Interface mutations in a minibinder against a DUF6036 domain-containing protein

The binder covered two patches of the target, a DUF6036 domain-containing protein from Intrasporangiaceae. One was a hydrophobic pocket bordered by loops and a short helical stretch, and the other was a helix bearing leucines and acidic residues.

Target sequence: MNFDFDATQIRQLLDELDERLRAAGIAATVYVVGGAAISLHLPETERRTQDIDGITSEVRLAEIIAQMADELGLPEGWLNGAARPFLPPIPADALTPPTSPGLRVQLASLEQLLAMKLAAGRARDRGDIVALANALQVDPDEAILLTHEAYGTDALELLTTLEDVKSDAHALIPRRPKH

Starting design, a 94-residue minibinder: MSEEDRRDIAELERLIEEFLAIDNPDAQEIGRRLENLLEMYRRGESWAVIRREYRRILEEKFSGFIMDPLLPTVIEFAFILRRLSRRREERRRQ

Predicted complex (target, then binder):
Amino acid sequence: MNFDFDATQIRQLLDELDERLRAAGIAATVYVVGGAAISLHLPETERRTQDIDGITSEVRLAEIIAQMADELGLPEGWLNGAARPFLPPIPADALTPPTSPGLRVQLASLEQLLAMKLAAGRARDRGDIVALANALQVDPDEAILLTHEAYGTDALELLTTLEDVKSDAHALIPRRPKH
Amino acid sequence: MSEEDRRDIAELERLIEEFLAIDNPDAQEIGRRLENLLEMYRRGESWAVIRREYRRILEEKFSGFIMDPLLPTVIEFAFILRRLSRRREERRRQ
Repeated sequence: MNFDFDATQIRQLLDELDERLRAAGIAATVYVVGGAAISLHLPETERRTQDIDGITSEVRLAEIIAQMADELGLPEGWLNGAARPFLPPIPADALTPPTSPGLRVQLASLEQLLAMKLAAGRARDRGDIVALANALQVDPDEAILLTHEAYGTDALELLTTLEDVKSDAHALIPRRPKH
Repeated sequence: MSEEDRRDIAELERLIEEFLAIDNPDAQEIGRRLENLLEMYRRGESWAVIRREYRRILEEKFSGFIMDPLLPTVIEFAFILRRLSRRREERRRQ
């Protein structure tokens, strides 16, 4: 089965997870990145995604996510953590659970999403880079700085090179008048 | 080989042994993958080549939804290995 979620469907899935967490007495936060985060931030782009990529510290979510997949006919891994090892440092309180049962959804900022896409350097991310740069109203130089600031030199160099980030930013992001 | 190189290699070996000592097959497999990264360095492979394998380890072993407590240590290993590799590359250019 091939899945293709829009922003409305992503919200519906997260609302269902919230309801199940409330019923189970579990308080959890999911820090959402990737295409799902872009869809939720920028619904006007009508960006669709095949999964929700995020992270959590709440281990009990894994069972509920699997139950939802089985009961709702979703793919295994409809909510997954594929981007986790490639994340820049996340906000200190990004995974702090809510004080009462239910789901807290934290979206990575547009800045972090752009930084992650430029650091990944994949051809399939070109549309996302353009959309994020436009939403942020940044030019290539600002996007490069943004990426470097998100990761820091040492962490960025574990994943890519600054040269590759510069090359992609200049190839994909339009220059903007600055007078 | 500099004293800095010796210290870095010793720390990389210590981290590998730390993973291999965990009574968990997944942790031991990560230890073996890290050992392979150090072996790639010893064979003379560039950081660029080693980085590709490091990224594969991240993709294959750390894509799970739940925060893996071993990830920070793997990242620390990579930082040490990169600086070790870069010092050797700098010397080879001289």

The binder's third and fourth helices lay against target Pro85, Phe86 and the stretch from Asp154 to Thr160. The loop between them ran along target Gly81, Ala82 and Arg84 and placed binder Phe65 in the pocket. All structures and binding changes came from a structure prediction model's assessment of each variant, and none was measured.

The first candidate combined Arg55Ser, Phe65Gln and Leu71Phe, and was predicted to impair binding severely relative to the start. Binder Arg55 had rested on target Phe86 and hydrogen-bonded to the Leu159 backbone, and serine did neither. Gln65 exchanged the pocket contacts for a backbone bond to target Gly81, while Phe71 kept the leucine's partners. The loss could not be assigned to any one mutation.

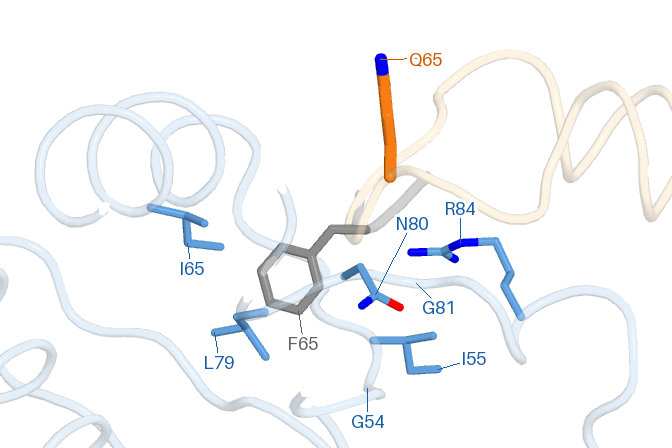
Phe65Gln near target Ile55, Ile65, Leu79 and Gly81, with the old side chain in gray, the new one in orange and target residues in blue. Here and below, any dashes link polar atoms that lie close in one sampled model; the text counts only contacts that most of the models share.

Arg82Trp was expected to hurt. The binder lost its salt bridge to target Glu157, and although tryptophan reached target Asp154, neighboring binder Phe79 came away from target Ala155 and Leu158. The bulky ring may have disturbed the local packing.

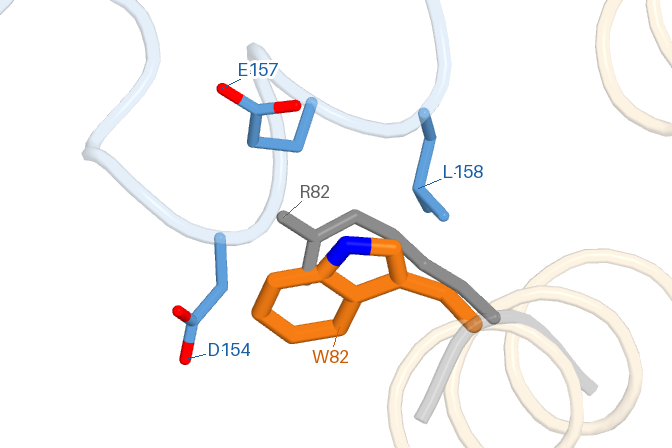
Arg82Trp beside target Asp154, Glu157 and Leu158.

Ile66Leu was predicted to improve binding and became the running best. Leucine kept the contact with target Val59 and the backbone hydrogen bond to target Arg84. Elsewhere, binder Tyr54 met target Leu158 and binder Arg55 bonded to the backbone of target Ala120, although binder Phe65 lost part of its pocket contact. Moving the side-chain branch away from the backbone may have let the binder settle differently.

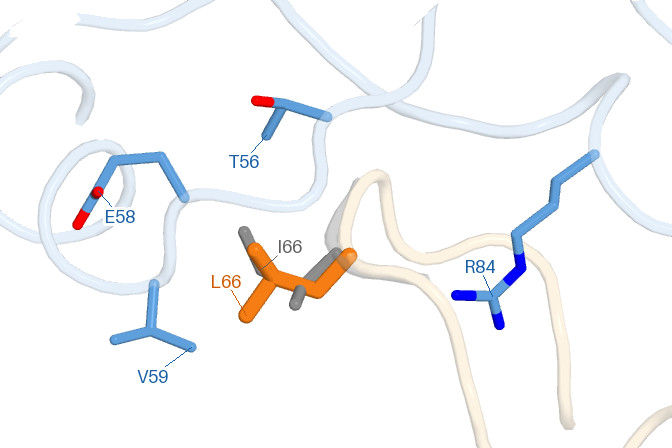
Ile66Leu with target Thr56, Glu58, Val59 and Arg84.

With Tyr54Leu, predicted binding was weaker than for the new running best. The tyrosine ring had lain against target Leu158, which the shorter leucine only grazed, suggesting that reach mattered here as well as hydrophobicity.

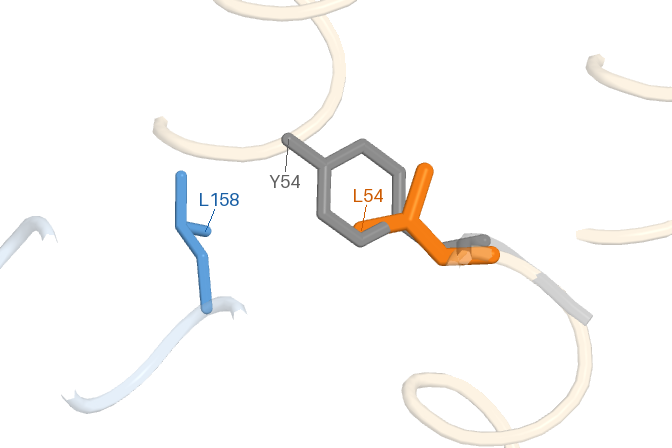
Tyr54Leu opposite target Leu158.

Met67Leu was predicted to be neutral and was not kept. Methionine had made only glancing contact, whereas leucine sat against target Ser57, Arg84 and Leu95. Binder Tyr54 meanwhile parted from target Leu158, which may have offset the added packing.

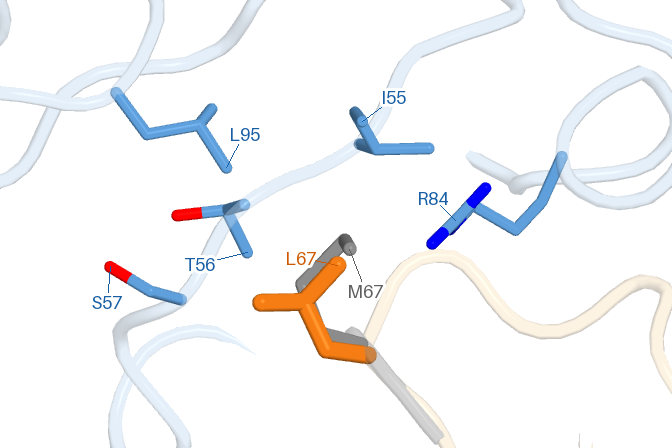
Met67Leu among target Thr56, Ser57, Arg84 and Leu95.

A candidate carrying Arg55Gln, Gly64Ser and Leu71Phe was much less likely to bind, by the model. Gln55 still bonded to the backbone of target Leu159, but gave up the bond to target Ala120 and the packing against Phe86 and Leu159. The other two positions retained their contacts. This pointed toward the missing arginine, although a cost from the larger Phe71 could not be excluded.

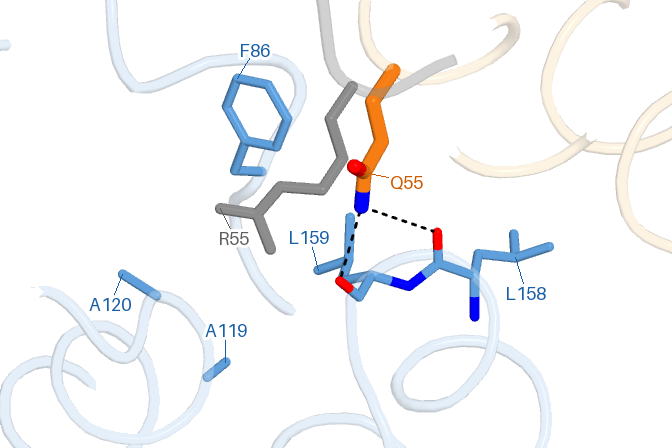
Arg55Gln near target Phe86, Ala120 and Leu159.

Together, Phe65Gln, Asp68Glu and Phe79Val left predicted binding about the same and were not carried forward. Gln65 vacated the pocket, and Val79 lost most of the ring's contact with the target helix. In return, Glu68 leaned on target Arg84, binder Leu66 reached target Thr56 and Asn80, and binder Arg51 bonded to the backbone of target Glu157. These gains may have compensated for the two missing aromatic rings.

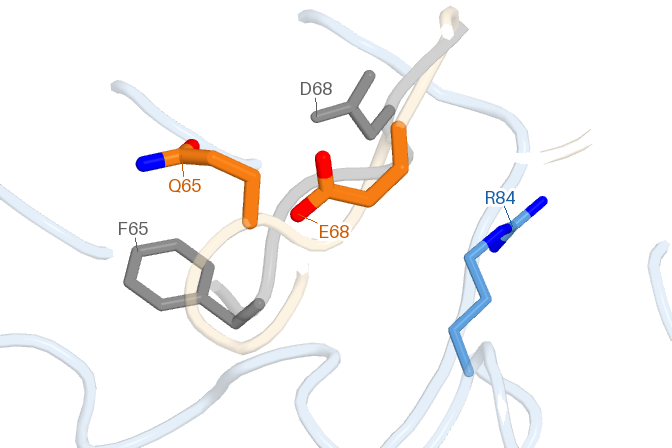
Phe65Gln and Asp68Glu near target Arg84, with the old binder superimposed on the new pose.

The combination of Arg55Ile, Leu58Phe and Leu66Val was predicted to be deleterious. Ile55 touched target Leu159 but could not supply arginine's hydrogen bonds. Phe58 traded target Phe86 for Arg84, and Val66 lost the backbone bond to that same arginine. Any of the three could have contributed.

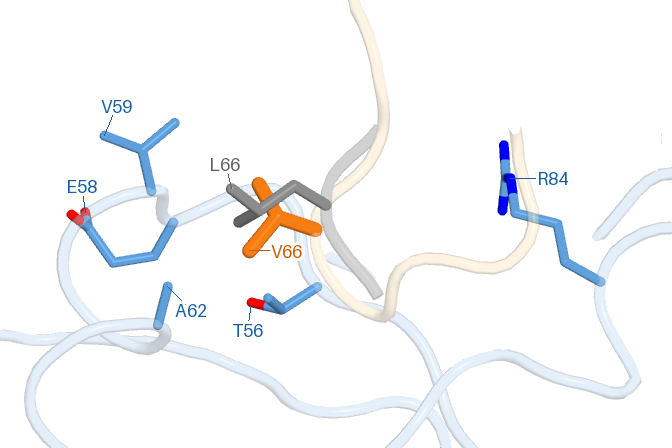
Leu66Val beside target Thr56, Val59 and Arg84.

Phe65Met was predicted to be beneficial and joined Ile66Leu in the running best. Phenylalanine had contacted target Leu61, Ala62 and Ile65 on the helical side of the pocket. Methionine instead reached target Val30, Gly54, Ile55 and Leu79, and its backbone bonded to target Thr56 and Arg84. The slender, flexible chain probably fitted the pocket in a way that let the loop's backbone pair with the target.

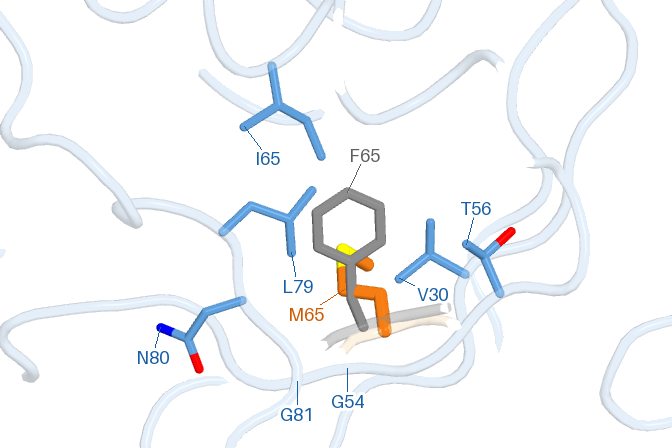
Phe65Met among target Val30, Gly54, Thr56, Ile65 and Leu79.

Glu76Asp was expected neither to help nor to hurt, and the running best stood. Neither acidic side chain made a lasting contact with the target from this position on the binder's fourth helix.

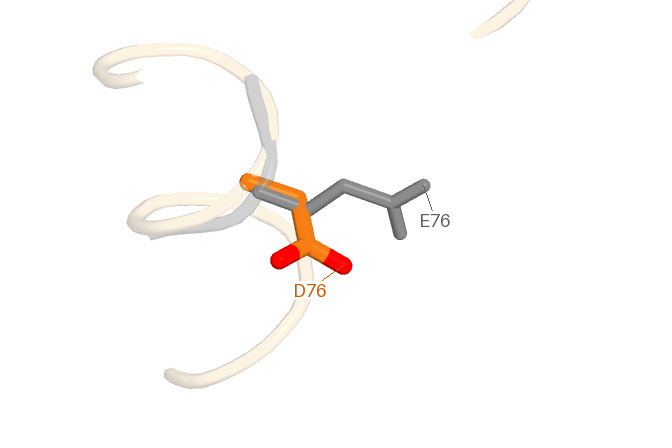
Glu76Asp, with no target residue near enough to be drawn.

Ala78Met was predicted to be neutral and was not adopted. Like alanine, methionine lay against target Leu158, so the longer chain found no new partner. Elsewhere, binder Met67 gained contact with target Arg84, while binder Arg51 lost its bond to target Thr160.

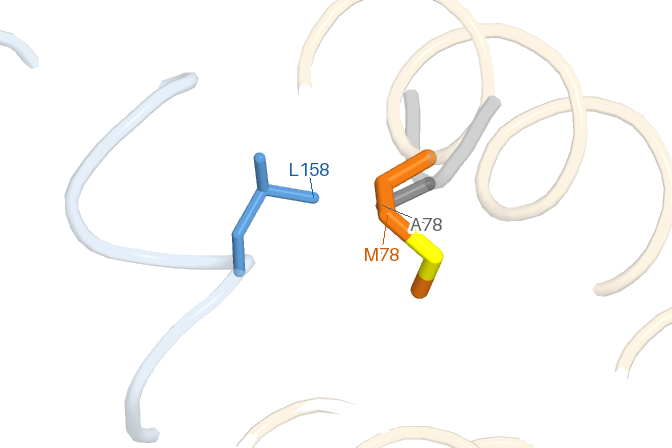
Ala78Met next to target Leu158.

Predicted binding hardly changed with Ser63Lys, which was set aside. Serine's hydrogen bond to target Ala82 gave way to bonds between the binder's backbone and that of target Gly81 and Ala82. Such bonds need no particular side chain, which may explain the tolerance.

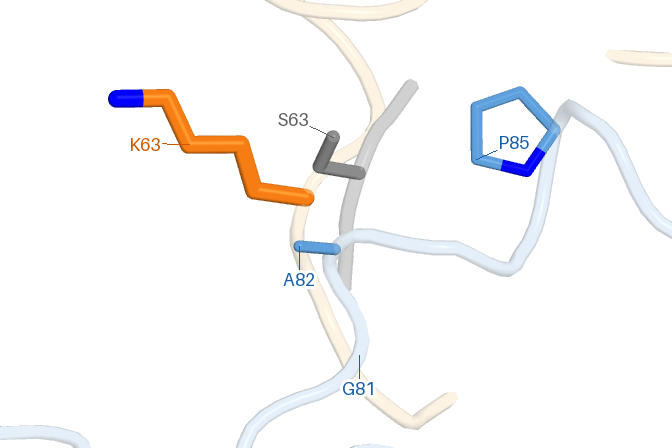
Ser63Lys alongside target Gly81, Ala82 and Pro85.

Ala78Ile was predicted to be strongly deleterious. Isoleucine still touched target Leu158 and no contact was lost, so the contacts did not explain the result. Since methionine had been tolerated, branching next to the helical backbone was a more plausible cause than size alone.

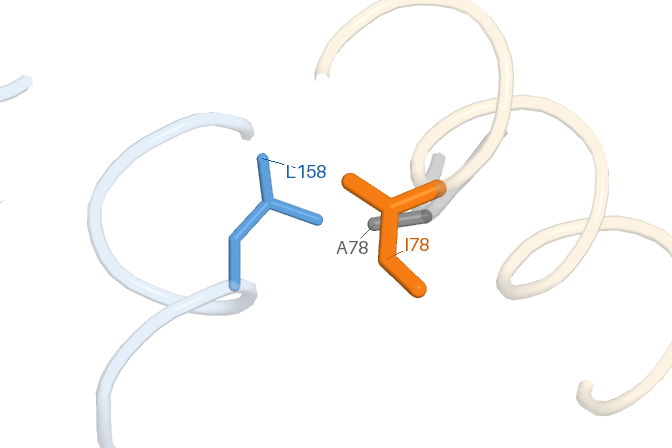
Ala78Ile next to target Leu158.

The Leu71Met candidate was about as likely to bind as the running best, by the model, and did not replace it. Both side chains rested on target Pro85, whose nonpolar ring apparently suited either.

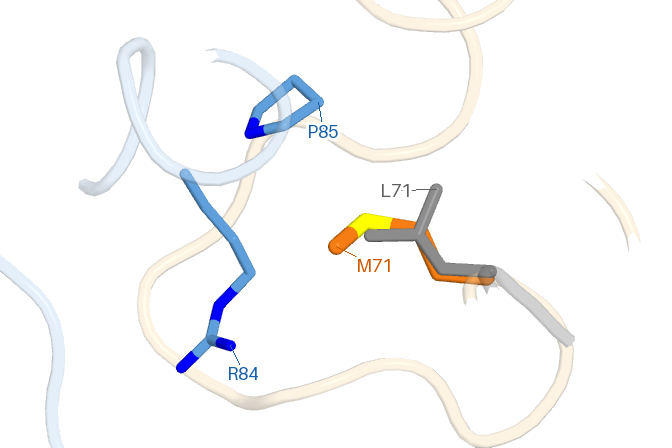
Leu71Met near target Arg84 and Pro85.

Arg82Asn had little effect on predicted binding and was not retained. Asparagine kept contact with target Leu158 but lost the salt bridge to target Glu157, whose backbone gained bonds from binder Trp47 and Arg51. The salt bridge therefore seemed dispensable, and the earlier penalty for tryptophan more likely reflected its bulk.

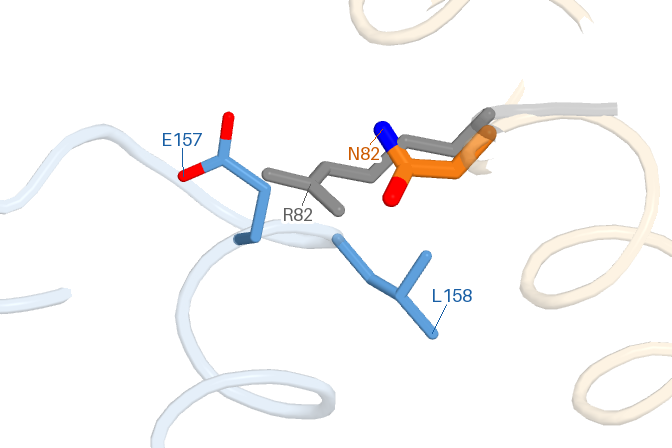
Arg82Asn beside target Glu157 and Leu158.

Gly64Ser alone was predicted to be neutral, and glycine stayed. Serine preserved the backbone bond to target Gly81, although binder positions 64 and 66 lost theirs to target Arg84. This suggested that serine had not driven the large loss seen with Arg55Gln and Leu71Phe, though the loop had since changed.

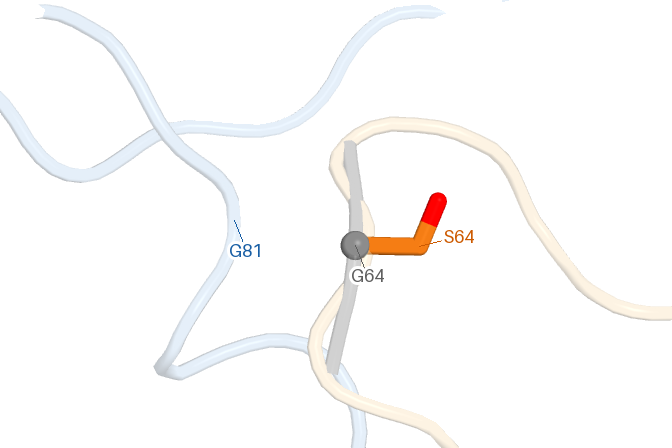
Gly64Ser adjacent to target Gly81.

With Trp47Phe, Met67Glu and Ala78Met together, predicted binding was stronger, and all three entered the running best. Phe47 only brushed target Leu158, where tryptophan had packed, and Met78 kept alanine's contact with that leucine. Binder Arg51 moved its hydrogen bond from the backbone of target Thr160 to that of Glu157. Glu67, like methionine, scarcely reached target Arg84, though their opposite charges may have helped. The contacts offered no clear explanation, and only Ala78Met had been tested alone.

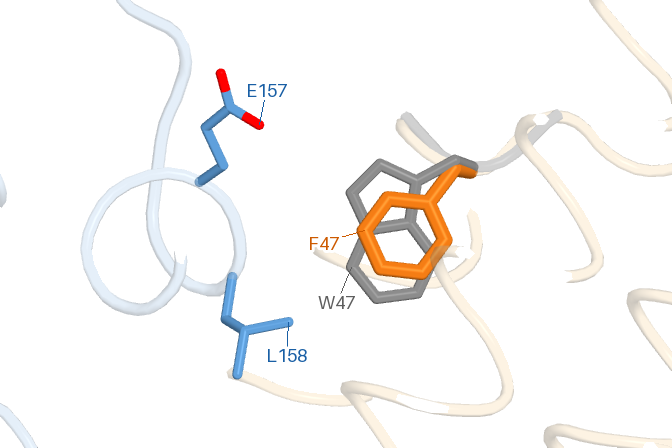
Trp47Phe near target Glu157 and Leu158.

Met65Trp was predicted to impair binding and was dropped. Tryptophan preserved the backbone bonds to target Thr56 and Arg84, but left target Val30, Gly54, Ile55 and Leu79 for Leu61 and Ala62. It thus resembled the phenylalanine that methionine had replaced, suggesting that a large, rigid ring fitted this pocket less well.

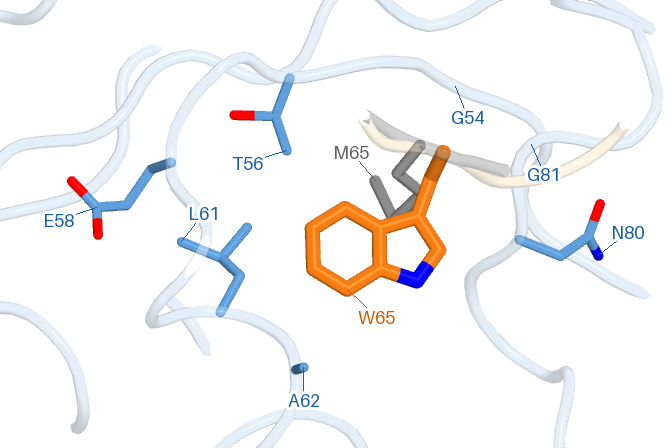
Met65Trp among target Gly54, Thr56, Leu61, Ala62 and Asn80.

The best design overall carried Trp47Phe, Phe65Met, Ile66Leu, Met67Glu and Ala78Met. Its predicted binding was far stronger than that of the start, and its interface was modelled with confidence.

Final design: MSEEDRRDIAELERLIEEFLAIDNPDAQEIGRRLENLLEMYRRGESFAVIRREYRRILEEKFSGMLEDPLLPTVIEFMFILRRLSRRREERRRQ

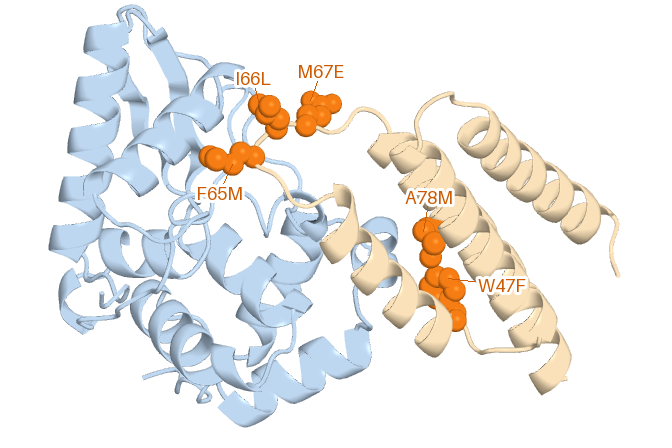
The final complex, with the target in pale blue, the binder in pale orange and the side chains that differ from the start as orange spheres.

At the pocket, the predictions favored a binder loop with flexible, hydrophobic methionine at position 65, leucine at 66, and a backbone able to bond to target Thr56, Gly81 and Arg84. Aromatic rings at 65 did less well than methionine. Binder Leu58, Phe62 and Leu71 gave target Pro85 a nonpolar cover, with methionine also acceptable at 71. Binder Arg55 appeared worth keeping, since it lay on target Phe86 while bonding to the backbones of Ala120 and Leu159. Every candidate lacking it was predicted to bind more weakly, as were both with Phe71, although neither change was tested alone.

Around target Leu158, the predictions favored tyrosine over leucine at binder position 54 and alanine or unbranched methionine at 78, and they argued against isoleucine at 78 and tryptophan at 82. Binder positions 63, 64, 67 and 76 tolerated the single mutations tried and appeared to offer the most freedom.